Client: The target is the intracellular proteinase inhibitor BsuPI domain-containing protein from Geomicrobium.

Target sequence: MLALKVNAVNEKKGVTVWVSVQNESEEVAELLFNTSQRISIAVYDDNQKRVYRSESEWMYLQVVEHVMLQANEEVVFQEKMPSSYFEEGHTYKGSVRLAVHTINDEKTLQQPQTFTFTRQELS

Starting nanobody, numbered sequentially: EVQLVESGGGVVQPGGSLRLSCVASRIDISGHQIAWYRQTPGNQRDWLATILFYGLASYADSVKGRFTVSRDNAKNTVYLQMNSLRPEDTALYYCRDVQRSYWGQGTLVTVSS

Backbone model:
């Protein structure tokens, strides 16, 4: 079982989302990705309007890659969301999922992880 | 093409210390997550520690408090400092970029009296 932990960090030029992925099983987890994309983020304002989507901001290489996680191993993925998407002082709700195609040769039903942040530029 | 080369293994007595090196070529490791693993015959490679972004590190419970991972980007090198070594730490030790699927030859650590 993969455990996701999500944290959004305000930075001068935007908001960085990091996603910790940990293999909590005793078996090796082989994550197959069909592109260079690792995570997919969507962010919504307080009217539930989508203001950001990973696939709209970034282009991905069309390559197949494997990430092998040993038992209890953790890897971190990051995505930087430009400041132009967010208003100072506003609170947003996000969801993130792994952009994984299969885990150990099975198609995955990964549940999205939700997070919130309030845009505040660092002083 | 891309290579990570482990070194620094050797024979050490129980309670001793050893520092392993993982030297990268053809990549700049400053943007990469590098992990250490060990393997004994007949078993899968066990994950030990990962050096993450921002100087953070993650450790397996079996080595927490005894092993420390660190990075020197100027030397394109990741280190594994191993303290309070025990006979059960005897293994072949590997480093790897977590997002890549290649393994080096490893460096042997033997802990025996």
């Amino acid at each position: 079982m993969l455990a996701l932990k999500v944290n959004a960090v305000n930075e001068k030029k935007g908001v960085t989302v990091w996603v910790s992925v940990q293999n909590e099983s005793e078996e090796v987890a082989e994550l197959l990705f069909n592109t260079s994309q690792r995570i997919s983020i969507a962010v919504y304002d307080d009217n539930q309007k989508r203001v950001y989507r990973s696939e709209s901001e970034w282009m991905y290489l069309q390559v197949v890659e494997h990430v092998m996680l040993q038992a209890n191993e953790e890897v971190v993925f990051q995505e930087k969301m430009p400041s132009s998407y967010f208003e100072e002082g506003h609170t947003y709700k996000g969801s993130v999922r792994l952009a994984v195609h299969t885990i150990n040769d099975e198609k995955t039903l990964q549940q999205p992880q939700t997070f919130t942040f309030t845009r505040q530029e660092l002083s | 093409e891309v290579q990570l080369v482990e070194s620094g293994g050797g024979v050490v007595q129980p309670g001793g210390s050893l520092r392993l090196s993982c030297v990268a070529s053809r990549i700049d490791i400053s943007g990469h997550q590098i992990a250490w693993y060990r393997q004994t015959p007949g078993n899968q490679r066990d994950w030990l520690a990962t050096i993450l972004f921002y100087g953070l590190a993650s450790y397996a419970d079996s080595v927490k408090g005894r092993f420390t991972v660190s990075r020197d980007n100027a030397k394109n090198t990741v280190y594994l400092q191993m303290n309070s070594l025990r006979p059960e730490d005897t293994a072949l030790y590997y480093c790897r970029d977590v997002q890549r699927s290649y393994w080096g030859q490893g460096t042997l650590v033997t802990v025996s009296s």

Consultant: Every structure and binding outcome here is a prediction from a modelled interface, not a measurement.

Client: What is the expected outcome of the binder mutations A35Y and F53N?

Consultant: Probably greatly diminished binding. A35 in CDR1 only grazes target E73, and F53 in CDR2 grazes target V76 and Q78. The mutant has no reliable docked structure. Tyrosine may crowd the site, or asparagine may be too polar, but the pair hides which matters.

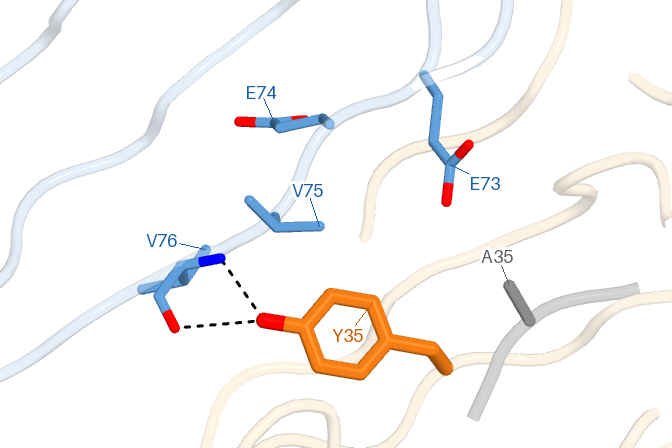
A35Y near target E73 to V76, with the old side chain gray, the new one orange and target residues blue. Only one of the repeated predictions is pictured each time, with dashes for its possible hydrogen bonds; a bond that most other predictions lack is treated as absent in the text.

Client: Does the T50A, F53Y mutant bind less or more avidly than the starting design?

Consultant: Far less avidly, by prediction. CDR2 loses the T50 hydroxyl near target E74 and gains one on the ring at 53. No convincing complex emerges, and such light original contacts do not explain why.

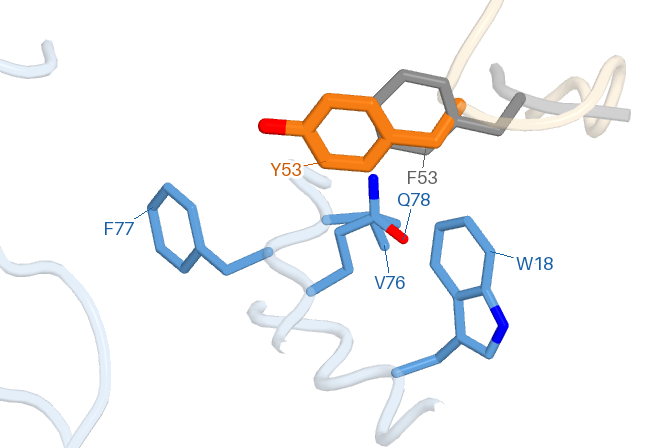
F53Y beside target W18, V76, F77 and Q78.

Client: Which way do V98I and Q99H shift affinity?

Consultant: Downward; affinity likely drops sharply. In CDR3, V98 rests on target V75 and Q99 on target F77. The mutant cannot be placed confidently, perhaps because a longer branch or a rigid ring fits poorly against this strand.

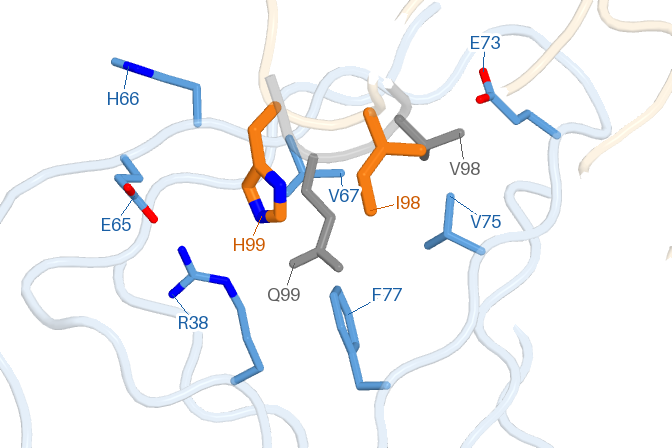
V98I and Q99H among target R38, V67, V75 and F77.

Client: Should S58V bind worse than the starting design?

Consultant: Yes, it is predicted to be much worse. S58 in CDR2 hydrogen-bonds to target E74, which valine's side chain cannot do. With no dependable binding arrangement left, I infer that a small donor suits this acidic spot.

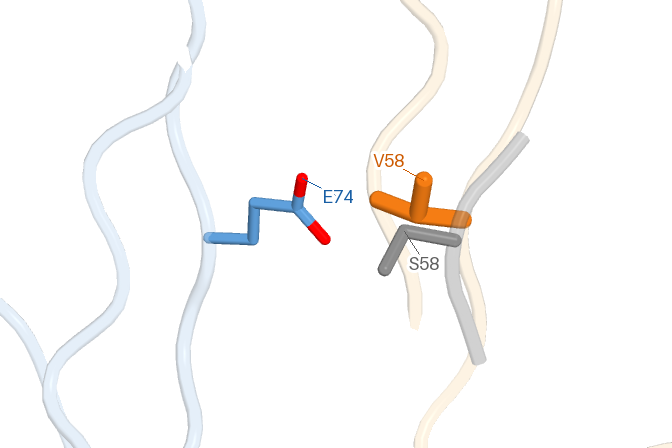
S58V next to target E74.

Client: What should I expect from S101N?

Consultant: Probably much weaker binding. S101 in CDR3 merely brushes target H66 and M68, yet the mutant's placement becomes uncertain. The amide may fit awkwardly, though the contacts do not account for so large a loss.

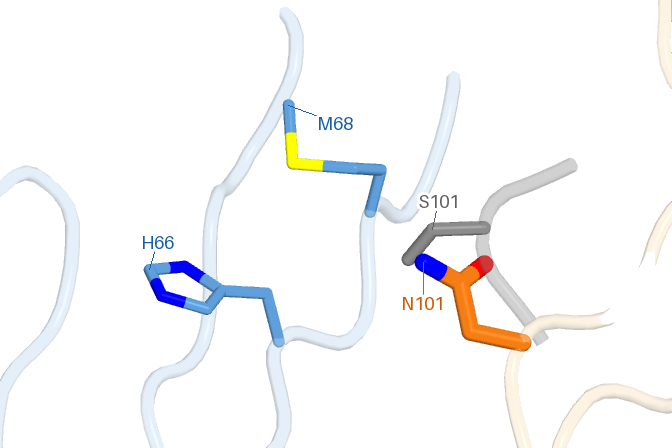
S101N near target H66 and M68.

Client: Is binding less or more avid with F53H alone?

Consultant: Much less avid, in the prediction. Histidine puts a smaller, polar ring near target V76 and Q78, and no trustworthy complex results. Phenylalanine's nonpolar surface may matter more than its slight contact suggests.

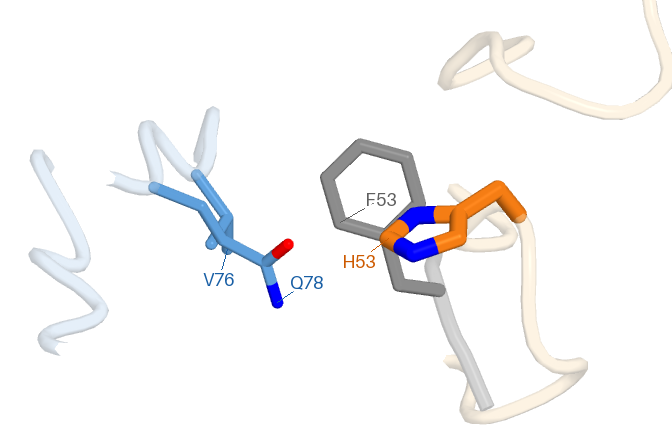
F53H laid onto the earlier design's pose, beside target V76 and Q78.

Client: Predict the direction of the shift for A35L with F53Y.

Consultant: Downward; affinity likely falls steeply. Leucine adds bulk near target E73, tyrosine adds a hydroxyl near target V76 and Q78, and the docking is unreliable. Every polar replacement of F53 has fared badly, but A35L could contribute too.

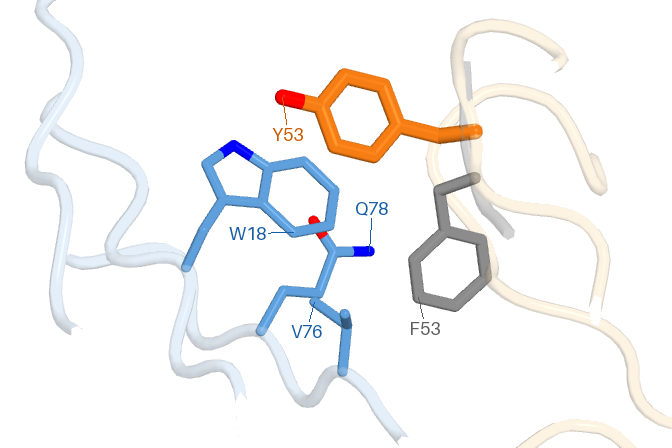
F53Y near target W18, V76 and Q78.

Client: Would L52A bind worse than the starting design?

Consultant: Yes, worse is the prediction. L52 in CDR2 lies against target V76, and alanine is probably too short to cover it. The mutant has no well-defined bound position, so the starting design remains the current lead.

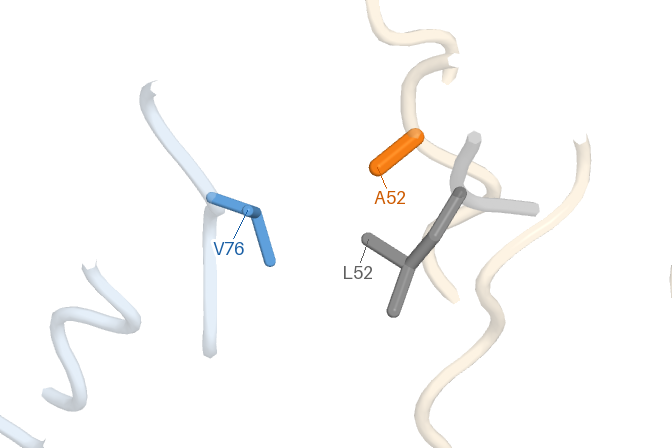
L52A opposite target V76.

Client: What is the expected outcome of L52H?

Consultant: Probably improved binding. Histidine keeps the contact with target V76. Elsewhere, binder Q99 gains a hydrogen bond to target R38, while binder R96 loses its salt bridge to target E73. A flat ring may sit better on the strand, though that trade does not clearly explain the gain. This becomes the current lead.

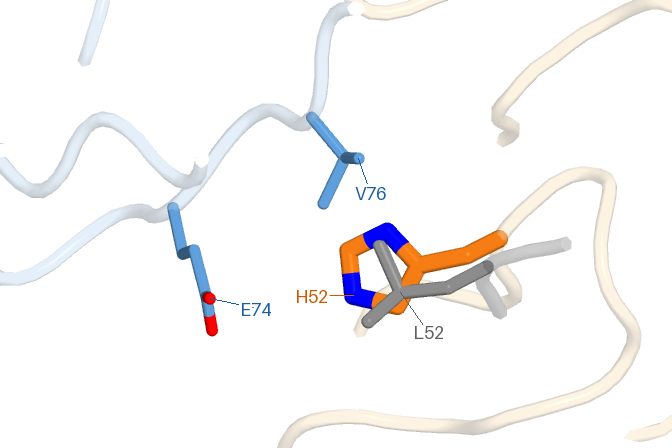
L52H beside target E74 and V76.

Client: Does Y54W with V98M bind less or more avidly than the current lead?

Consultant: Far less avidly, as modelled. Y54 in CDR2 leans on target W18, and V98 on target V75. Both replacements are larger, and no credible complex forms, so crowding at either site is plausible.

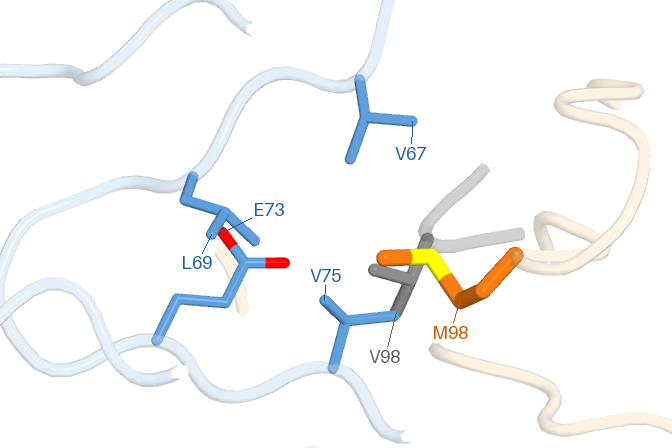
V98M among target V67, L69, E73 and V75.

Client: Where do H52V and Y54L move affinity?

Consultant: Downward; affinity likely drops. Valine still touches target V76, but leucine at 54 loses the contact with target W18. Binder S58 also loses its hydrogen bond to target E74, although the salt bridge from R96 to target E73 returns. Aromatic rings seem useful here, but the two mutations cannot be separated.

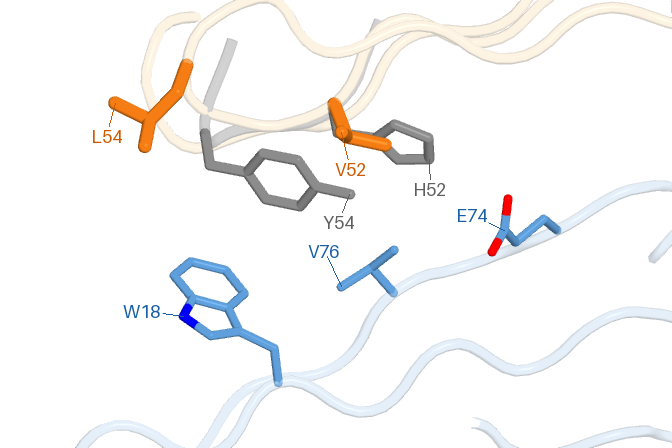
H52V and Y54L with target W18, E74 and V76.

Client: Should V98A with Q99L bind worse than the current lead?

Consultant: No, it is predicted to bind better. Alanine only skims the target around V75. Position 99 gives up its hydrogen bond to target R38, but leucine spreads from target V67 across V75 and F77, a hydrophobic patch that suits it. Binder R96 regains its salt bridge to target E73, and S101 settles against target M68. Alanine may make room for leucine, though neither earns the credit alone. Both join H52 in the current lead.

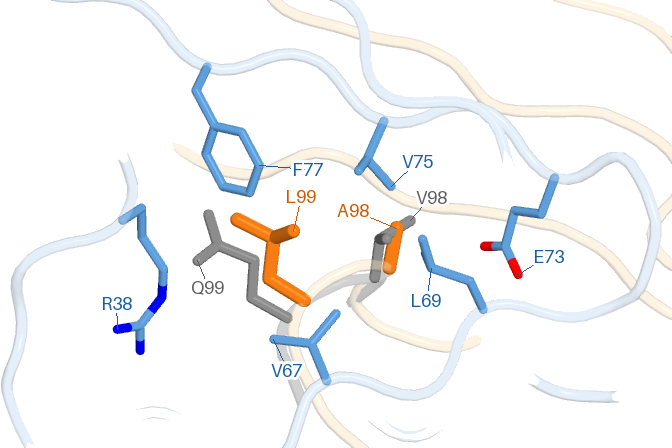
Q99L and V98A facing target R38, V67, L69, E73, V75 and F77.

Client: What outcome is expected for A98R?

Consultant: Probably severely diminished binding. Alanine lies close to target V67, M68, L69, E73 and V75, and with arginine the docking becomes uncertain. Despite the nearby acid, this mostly nonpolar space seems too tight for a long side chain, consistent with the isoleucine and methionine mutants.

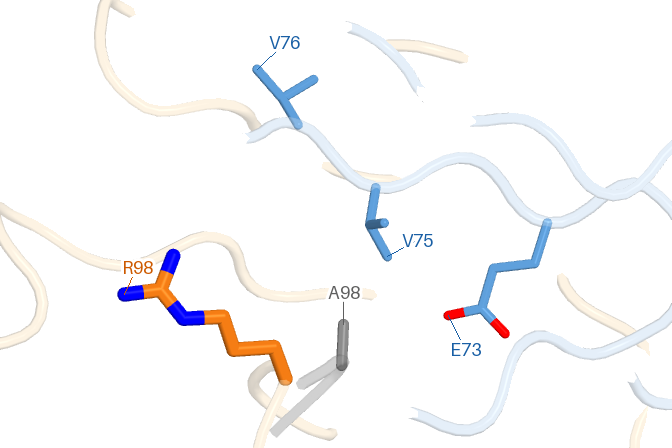
A98R near target E73, V75 and V76.

Client: Is the T50N, S101W mutant a less or more avid binder?

Consultant: Less avid than the current lead, by prediction. Asparagine at 50 adds a hydrogen bond to the backbone of target E74, tryptophan keeps the contact with target M68, and binder F53 now presses on target Q78. Those contacts look favorable and leave the decline unexplained.

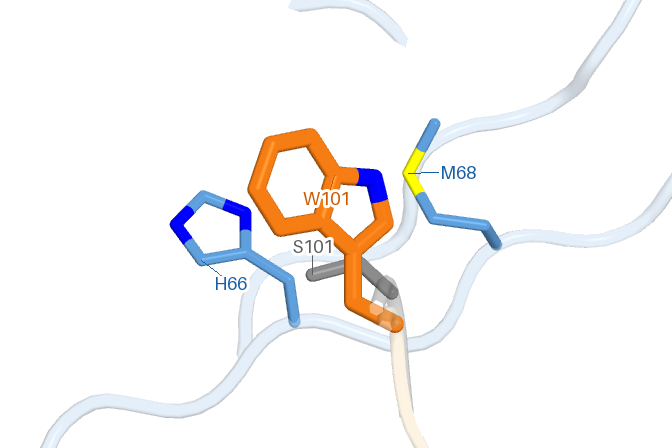
S101W beside target H66 and M68.

Client: Which direction do S58D and L99I take affinity?

Consultant: Downward; affinity likely plunges, and no reliable complex remains. Aspartate replaces a hydrogen-bond donor with a negative charge facing target E74. Isoleucine branches nearer the backbone than leucine and may fit target V67, V75 and F77 poorly. Either could be responsible.

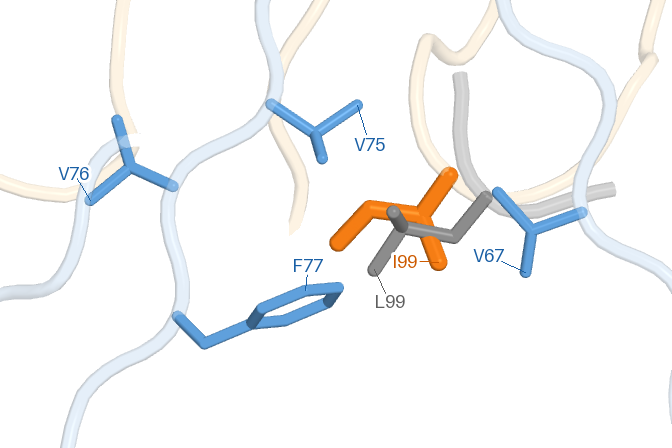
L99I against target V67, V75, V76 and F77.

Client: Should H52Y bind worse than the current lead?

Consultant: No, predicted binding is about the same. Tyrosine keeps the contact with target V76, extends to V75 and hydrogen-bonds to the backbone of E74, while binder F53 reaches target Q78. However, binder S58 loses its hydrogen bond to target E74, perhaps cancelling those gains. The current lead keeps histidine.

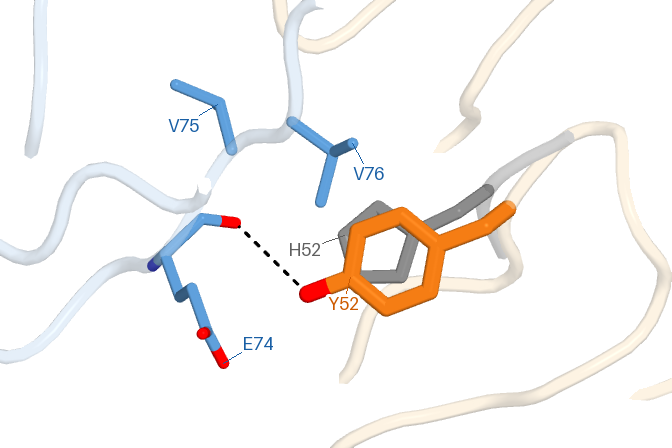
H52Y alongside target E74, V75 and V76.

Client: What is the expected outcome of H32R with R100K?

Consultant: Probably improved binding. Position 32 in CDR1 makes no lasting target contact with either residue, and lysine at 100 in CDR3 preserves the salt bridge to target E65. Binder F53 gains packing against target V76, while R96 loses its salt bridge to target E73. The contacts give no clear reason for the gain, and neither mutation is isolated. Both are carried forward.

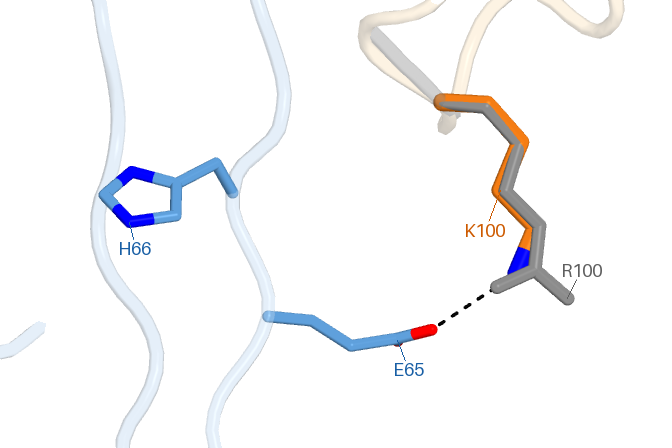
R100K near target E65 and H66.

Client: Which design is best overall, and what does this target want from a binder?

Consultant: The best carries H32R, L52H, V98A, Q99L and R100K. It is predicted to bind far better than the start, with a confidently modelled interface.

Final sequence: EVQLVESGGGVVQPGGSLRLSCVASRIDISGRQIAWYRQTPGNQRDWLATIHFYGLASYADSVKGRFTVSRDNAKNTVYLQMNSLRPEDTALYYCRDALKSYWGQGTLVTVSS

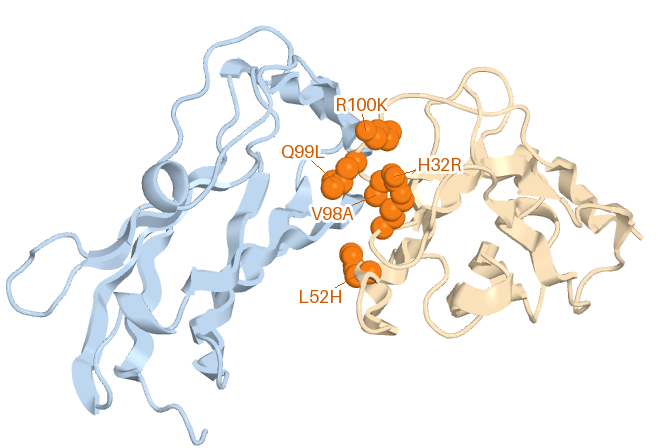
The final complex, with the target pale blue, the binder pale orange and side chains that differ from the start as orange spheres.

Consultant: The predictions favor covering the target's exposed hydrophobic strand residues. Binder Q33 and H52 lie on target V75 and V76, with Q33 also hydrogen-bonding to the V76 backbone. Position 52 does best with a ring, histidine or tyrosine. Aromatic F53 and Y54 cover target W18, and leucine at 99, paired with a small residue at 98, covers target V75 and F77.

Around that core, the models favor a small donor at 58 for target E74, a positive charge at 100 for target E65, and serine at 101 against target H66 and M68. Binder R96 hydrogen-bonds to the target's M68 backbone, while its salt bridge appears dispensable. Framework Y37 and W47, never varied, rest on target Q70 and E73, with Y37 hydrogen-bonding to E73.

The clearest things to avoid, by prediction, are alanine at 52, histidine at 53, valine at 58, arginine at 98 and asparagine at 101. Bulk at 35, other large residues at 98, replacements at 50 or 54, and an acid at 58 are also suspect, though those appear only in paired mutations.